# Editing a nanobody against RraB

The starting design is a 123-residue nanobody that sits with its CDR3 loop along a strand of the ribonuclease E inhibitor RraB from Parasphingorhabdus sp.

Target: MADLNASMRVLELLEEQHDIAALKRPMRVFLYGSQQELDEIGPALEKAGWASIEPFYSLDKWTVICERQQATTEEAVVEMVSEMENIIEHTAIDFDGWETQIENKH

Starting design: QVQLQESGGGLVQAGGSLRLSCTASGRTFSIYAMGWFRQAPGKDREFVAAISRIDGRTDNAGSVKGRFTISRDNAKNTVYLQMNSLKPEDTAVYYCAATNYVRSSGRSEFAYWGQGTQVTVSS

Predicted structure:
Amino acid sequence: MADLNASMRVLELLEEQHDIAALKRPMRVFLYGSQQELDEIGPALEKAGWASIEPFYSLDKWTVICERQQATTEEAVVEMVSEMENIIEHTAIDFDGWETQIENKH
Amino acid sequence: QVQLQESGGGLVQAGGSLRLSCTASGRTFSIYAMGWFRQAPGKDREFVAAISRIDGRTDNAGSVKGRFTISRDNAKNTVYLQMNSLKPEDTAVYYCAATNYVRSSGRSEFAYWGQGTQVTVSS
């Protein structure tokens, strides 16, 4: 389960770096679980616009690092976290957080 | 999009010191966390050191702790690796790496890489 406090700390870091929150940039979400459960949520991830949804085995665990383009406004991040929690709600999948690119003018 | 160029490699005697530099171009340097990695022949690339973009905090691999120091100069778009007390096992190609990703838990993987500079430590 992703820590909303950790998400807010990233938003503070983005603001400190003069990130332009409305610009779309890559957002990646980290999911760990069984291959079977990660496969099962693939259609829901795809419907929600996530790419790179095929599970892979790395460092002794099955992993999805899915990606989509989105803004980093507080509303967009909170909605993304809530949507992801709903997608994995009835699984044992661990949502270990997310990462994004700092997007400011050159 | 960011371009990284290492310099400062060469041949040095065991016990000696060397300072590597890595200059970044193409984007604002201050948004990047920076790191150094190395690869010896026949081995996997390994982490050496990293420096944060925000507070300048550093992290070093255990094998180089106390001997290597990473630092950055944002005005010069440059990250440095000061290598002291060099040993033959430090012989490797050293790579500068950067990321402009931030992660809610842990450290993001480095996305941009230089071409590398050879460091050779002789007995």

Nothing here has been made or tested: structures and binding effects alike are computed. Numbering is sequential along each chain, not by an antibody scheme.

Binder Asn100, Val102 and Ser104 pair backbone to backbone with target Ile102, Thr100 and Trp98, while CDR2 touches a neighbouring helix. Each mutant is made from, and compared with, the best design so far, called the baseline. Edited residues are always the binder's.

## Tyr101→Phe and Ala111→Glu

Tyr101 hydrogen-bonds to target Arg28 and lies over the strand; Ala111 makes no lasting contact. Do these edits make the binder less effective?

Prediction: No, more effective. Both enter the baseline.

Phe101 keeps the packing and adds target Pro26, while Glu111 forms a salt bridge with Arg28. A charged partner plausibly compensates for the lost hydroxyl, though neither edit is isolated.

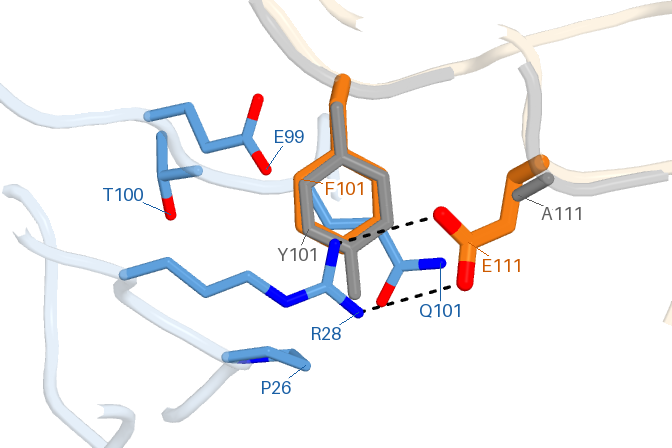
Tyr101→Phe and Ala111→Glu by target Pro26, Arg28 and Glu99, with old side chains gray, new ones orange and target residues blue. Throughout, dashed lines are the polar contacts of just the one model drawn; the discussion ignores those that don't recur across predictions.

## Ser30→Ile, Val102→Ala and Ser105→Asn

Ser30 grazes target Gln17, Val102 nestles among target Val10, Leu13, Leu14 and Ile102, and Ser105 hydrogen-bonds to target Asp96's backbone. Would this mutant bind better or worse?

Prediction: Much worse.

No reliable pose emerges. Alanine may underfill the hydrophobic pocket, but the other edits could contribute.

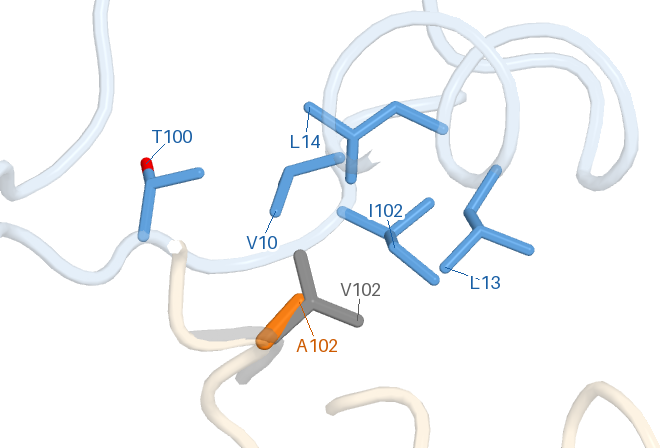
Val102→Ala among target Val10, Leu13, Leu14 and Ile102.

## Phe101→Ser and Ser108→Arg

Phe101 covers target Pro26, Arg28 and Glu99 through Gln101; Ser108 hydrogen-bonds to Glu99. Is this mutant a weaker or stronger partner?

Prediction: Far weaker, it appears.

Its placement is uncertain. Serine cannot replace the ring's broad surface, and arginine may be awkward near target Arg28.

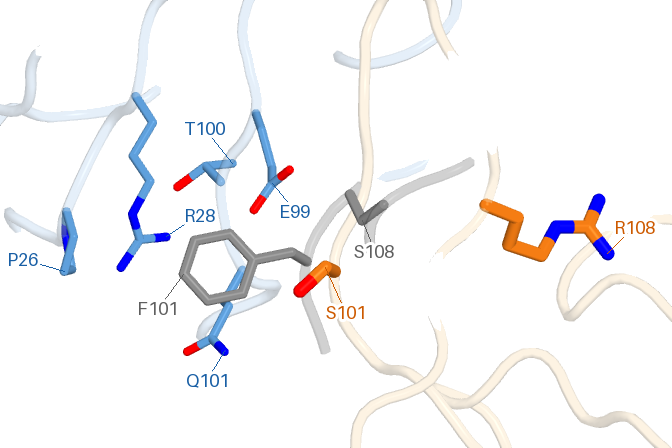
Phe101→Ser and Ser108→Arg near target Pro26, Arg28 and Glu99.

## Arg53→Ile, Ser104→Phe and Tyr112→Leu

Arg53 rests on target Gln17 and Ile102, Ser104 fits against target Ala6 and Trp98, and Tyr112 brushes target Gln101. What happens to binding?

Prediction: It likely falls sharply.

The model finds no convincing pose. Phenylalanine may be too large between helix and strand, although three simultaneous edits obscure the cause.

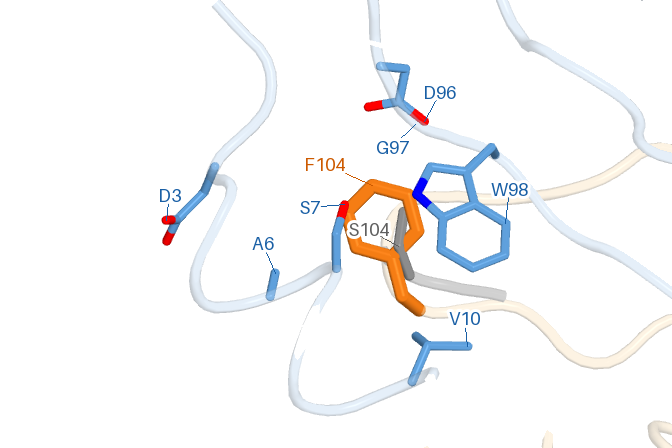
Ser104→Phe beside target Ala6, Val10 and Trp98.

## Ile54→Leu and Ser104→Pro

Ile54 contacts target Leu13 and Gln17; Ser104 hydrogen-bonds to target Trp98 through both backbone and side chain. Do these edits improve binding?

Prediction: No, it binds worse.

Leu54 keeps the same neighbours. Pro104 adds target Ser7 and Val10 but loses the bonds to Trp98, and binder Ser105 releases target Asp96. Proline, lacking a backbone NH, probably interrupts the strand pairing.

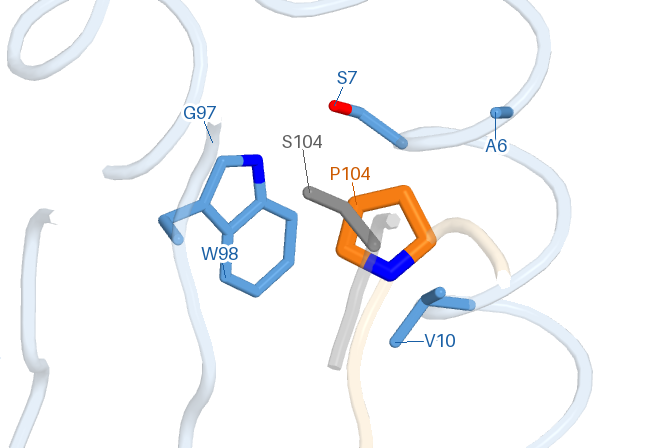
Ser104→Pro beside target Ala6, Ser7, Val10 and Trp98.

## Asn100→Trp and Glu111→Asp

Asn100 hydrogen-bonds to target Gln101, and Glu111 pairs with target Arg28. Do these edits render the binder less effective?

Prediction: Yes, far less effective.

No trustworthy pose results. Tryptophan may crowd a polar spot, and the shorter aspartate may struggle to reach Arg28.

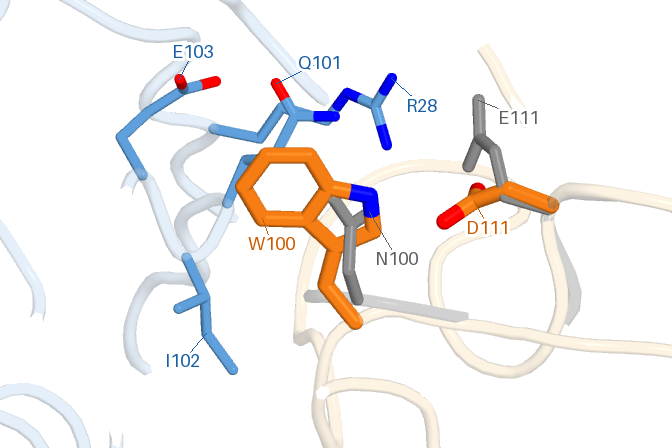
Asn100→Trp and Glu111→Asp near target Arg28 and Gln101, with the mutant laid onto the baseline's pose.

## Val102→Ile and Ser104→Ile

Val102 fills the pocket by target Val10 and Leu14, and Ser104 adjoins target Ala6 and Trp98. Would the binder do better or worse with two isoleucines?

Prediction: Much worse, apparently.

The complex cannot be placed with confidence. Enlarging two side chains that face the same helix may push the loop off the strand.

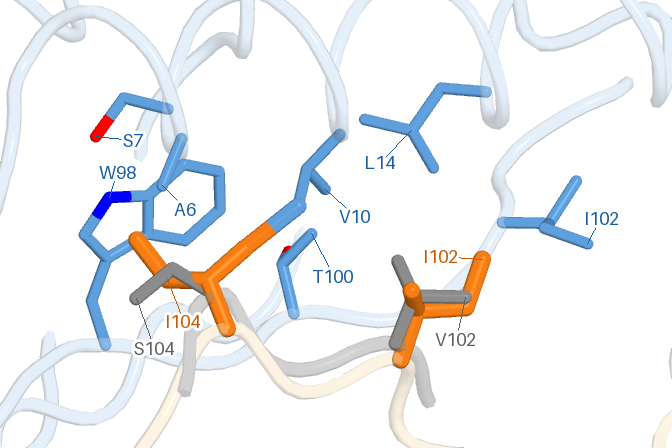
Val102→Ile and Ser104→Ile against target Ala6, Val10, Leu14 and Trp98.

## Phe101→Trp and Ser104→Ile

Phe101 spans target Pro26, Arg28 and the strand, while Ser104's hydroxyl bonds to target Trp98's backbone. Is this mutant a weaker or stronger partner?

Prediction: Weaker, it appears.

Trp101 touches the same residues. Ile104 packs more widely and keeps the backbone pairing, but has no hydroxyl. Binder Arg103 switches from target Asp96 to Glu99, and the Ser105 hydrogen bond and Glu111 salt bridge vanish. Extra bulk seems a poor trade for these polar contacts.

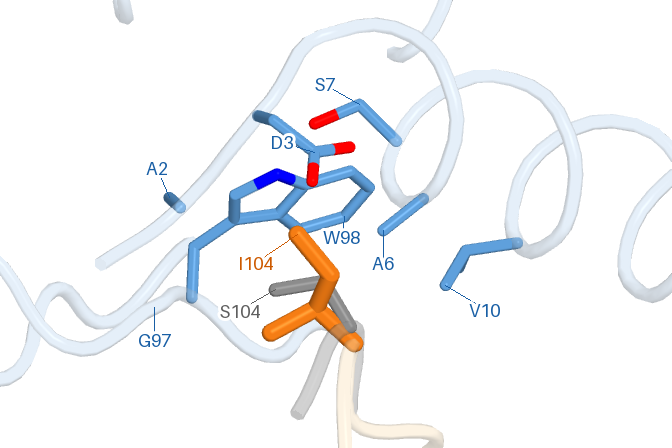
Ser104→Ile among target Ala2, Ala6, Val10 and Trp98.

## Arg53→Ser

Arg53 leans on target Gln17 and Ile102. What happens to binding with serine here?

Prediction: It likely goes down.

Ser53 only skims Gln17, and binder Val102 loses target Leu13. In this pose, arginine's long chain probably helps cover the pocket's rim.

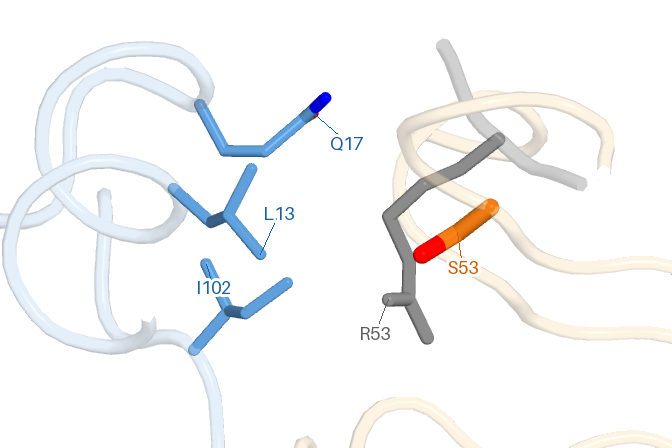
Arg53→Ser near target Leu13, Gln17 and Ile102.

## Ile54→Leu and Phe101→Tyr

Ile54 touches target Leu13 and Gln17; Phe101 reaches target Pro26 and Arg28. Do these edits make the binder bind better?

Prediction: No, binding stays about the same, so the baseline stands.

Leu54 trades Leu13 for target Glu16. Tyr101 regains its hydrogen bond to Arg28 but leaves Pro26, and binder Asn100 loses its bond to target Gln101. Gains and losses may cancel.

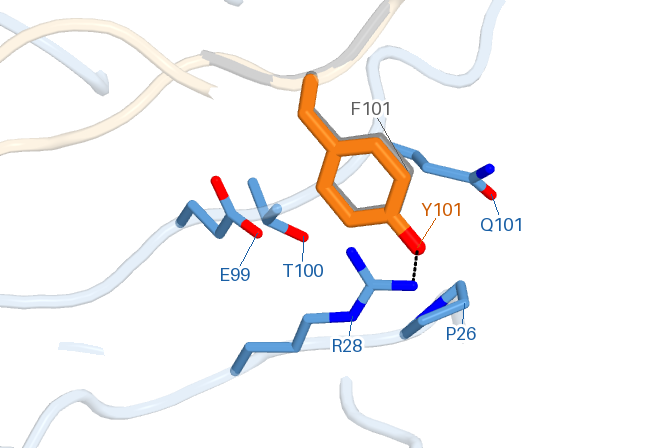
Phe101→Tyr by target Pro26, Arg28 and Gln101.

## Ser104→Thr

Ser104 sits against target Ala6 and hydrogen-bonds to target Trp98. Does threonine render the binder less effective?

Prediction: No, more effective. Thr104 joins the baseline.

It keeps the bonds to Trp98 and adds packing on target Val10, while binder Ser105 shifts its bond from target Asp96's backbone to the side chain. Proline and isoleucine also reach Val10, so threonine's advantage is probably doing so while retaining a hydroxyl.

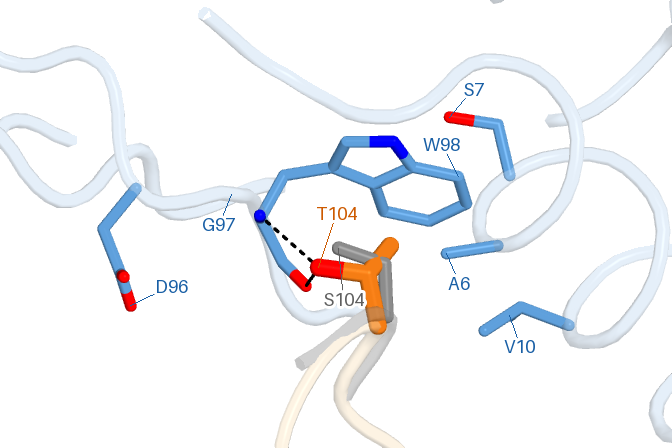
Ser104→Thr beside target Ala6, Val10 and Trp98.

## Ser108→Gly and Glu109→Leu

Ser108 hydrogen-bonds to target Glu99; Glu109 has no steady partner. Would this mutant bind better or worse?

Prediction: Worse, apparently.

Gly108 gives up the bond, Leu109 reaches target Arg28 and Ile65, and the pose shifts. Binder Asp55 gains a salt bridge with target Arg9, but binder Ile31 and Arg53 leave target Ile102. The new contacts seem not to repay the losses.

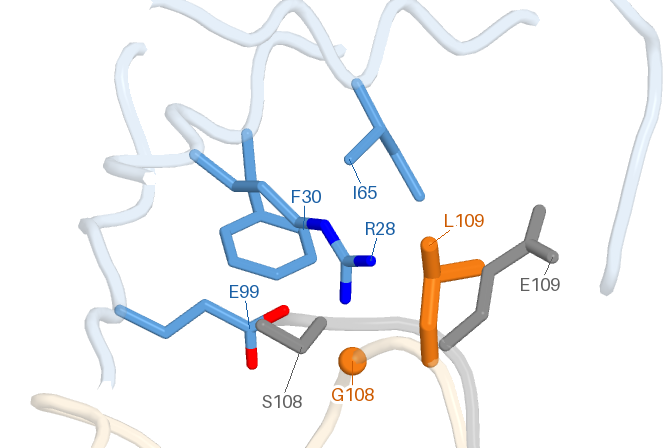
Glu109→Leu and Ser108→Gly near target Arg28, Phe30, Ile65 and Glu99, with the old binder laid onto the new pose.

## Ser105→Asp

Ser105 hydrogen-bonds to target Asp96. Is the aspartate mutant a weaker or stronger partner?

Prediction: Weaker, it appears.

Asp105 puts a negative charge close to Asp96, probably replacing attraction with repulsion.

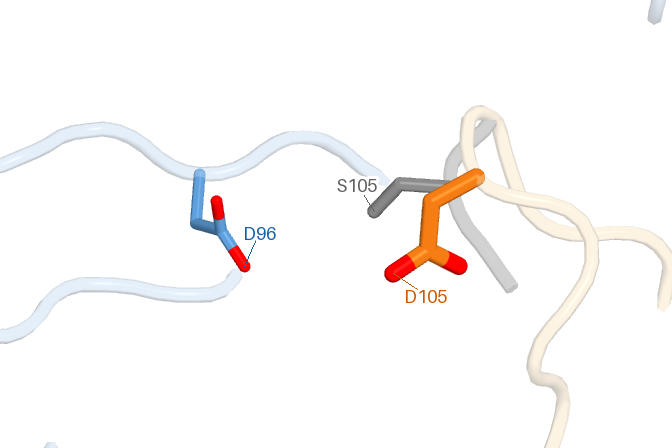
Ser105→Asp next to target Asp96.

## Ser30→Gly and Glu109→Leu

Ser30 lightly touches target Gln17, and Glu109 makes no regular contact. What happens to binding?

Prediction: It likely goes down.

Leu109 settles on target Arg28, Phe30 and Ile65, while Gly30 has no steady contact. The pose shifts again, and target Ile102 loses binder Ile31, Arg53 and its backbone bond to Asn100, which may outweigh the new packing.

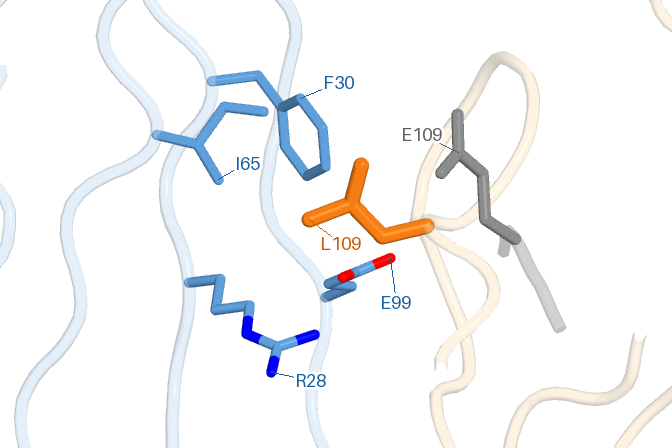
Glu109→Leu by target Arg28, Phe30 and Ile65.

## Ile54→Leu, Ser108→Gly and Glu109→Leu

Ile54 lies on target Leu13 and Gln17, Ser108 bonds to target Glu99, and Glu109 has no lasting partner. Do these edits together improve binding?

Prediction: Yes, binding goes up. All three enter the baseline.

Leu109 packs on target Arg28, Phe30 and Ile65, and the pose shifts. Binder Ile31 and Arg53 again leave target Ile102, but binder Tyr32 now covers it, and binder Asp55 meets Leu13.

Only Leu54 separates this mutant from the weaker Gly108/Leu109 pair. It touches the same residues as isoleucine and brought no evident gain earlier, so its shape may specifically suit the shifted pose.

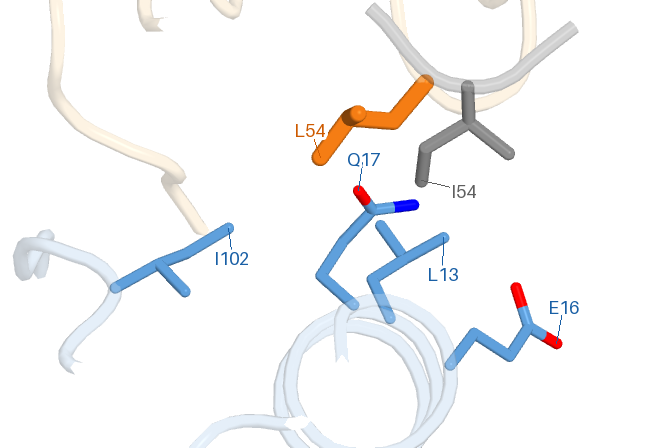
Ile54→Leu near target Leu13, Glu16 and Gln17.

## Asp55→Glu and Phe101→Tyr

Asp55 rests on target Leu13, and Phe101 covers target Pro26, Arg28 and the strand. Do these edits render the binder less effective?

Prediction: Yes, far less effective. The baseline stands.

Glu55 moves to target Arg9, Tyr101 exchanges Pro26 for a hydrogen bond to Arg28, and binder Val102 regains Leu13. Tyrosine was tolerated earlier, so Glu55 or the altered pose may be responsible, but the contacts do not explain so large a drop.

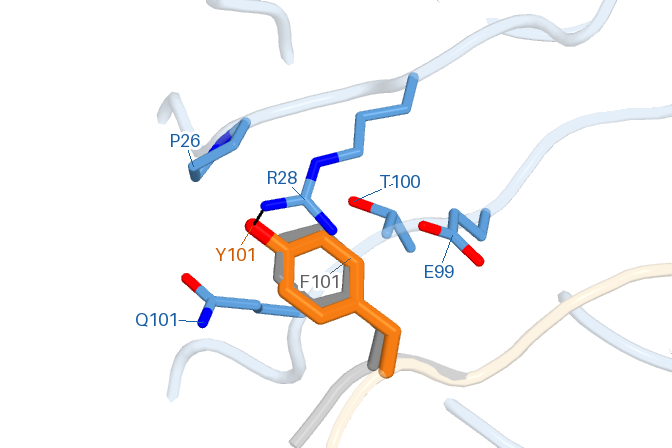
Phe101→Tyr by target Pro26, Arg28 and Glu99.

## What this target wants

The best design carries Ile54→Leu, Tyr101→Phe, Ser104→Thr, Ser108→Gly, Glu109→Leu and Ala111→Glu. It is predicted to bind far better than the start, with a confidently modelled interface.

Final design: QVQLQESGGGLVQAGGSLRLSCTASGRTFSIYAMGWFRQAPGKDREFVAAISRLDGRTDNAGSVKGRFTISRDNAKNTVYLQMNSLKPEDTAVYYCAATNFVRTSGRGLFEYWGQGTQVTVSS

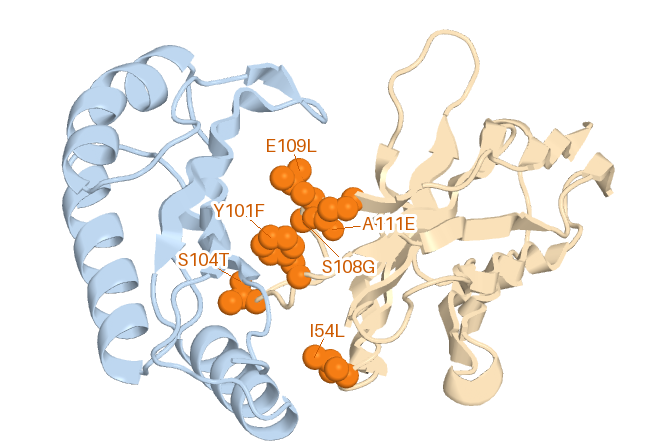
The final complex, with the target pale blue, the binder pale orange and side chains that differ from the start as orange spheres.

The predictions favor a CDR3 paired with the target strand at Trp98 and Thr100. On the helix side, they favor valine at binder position 102, against target Val10, Leu14 and Ile102, and threonine at 104, the clearest single gain. Across the strand, they favor an aromatic ring at 101, with Glu111 pairing with target Arg28. Binder Asn100 and Arg103 supply polar partners for target Gln101 and Glu99.

Binder Leu109 can use the patch at target Phe30 and Ile65, but helps only in the mutant that also has Leu54 and Gly108.

The predictions disfavor negative charge at binder position 105 and, in the original pose, shortening Arg53 to serine. With less certainty, because the edits came in groups, they also disfavor proline or bulky side chains at 104, resizing Val102, a small residue at 101, tryptophan at 100 and glutamate at 55.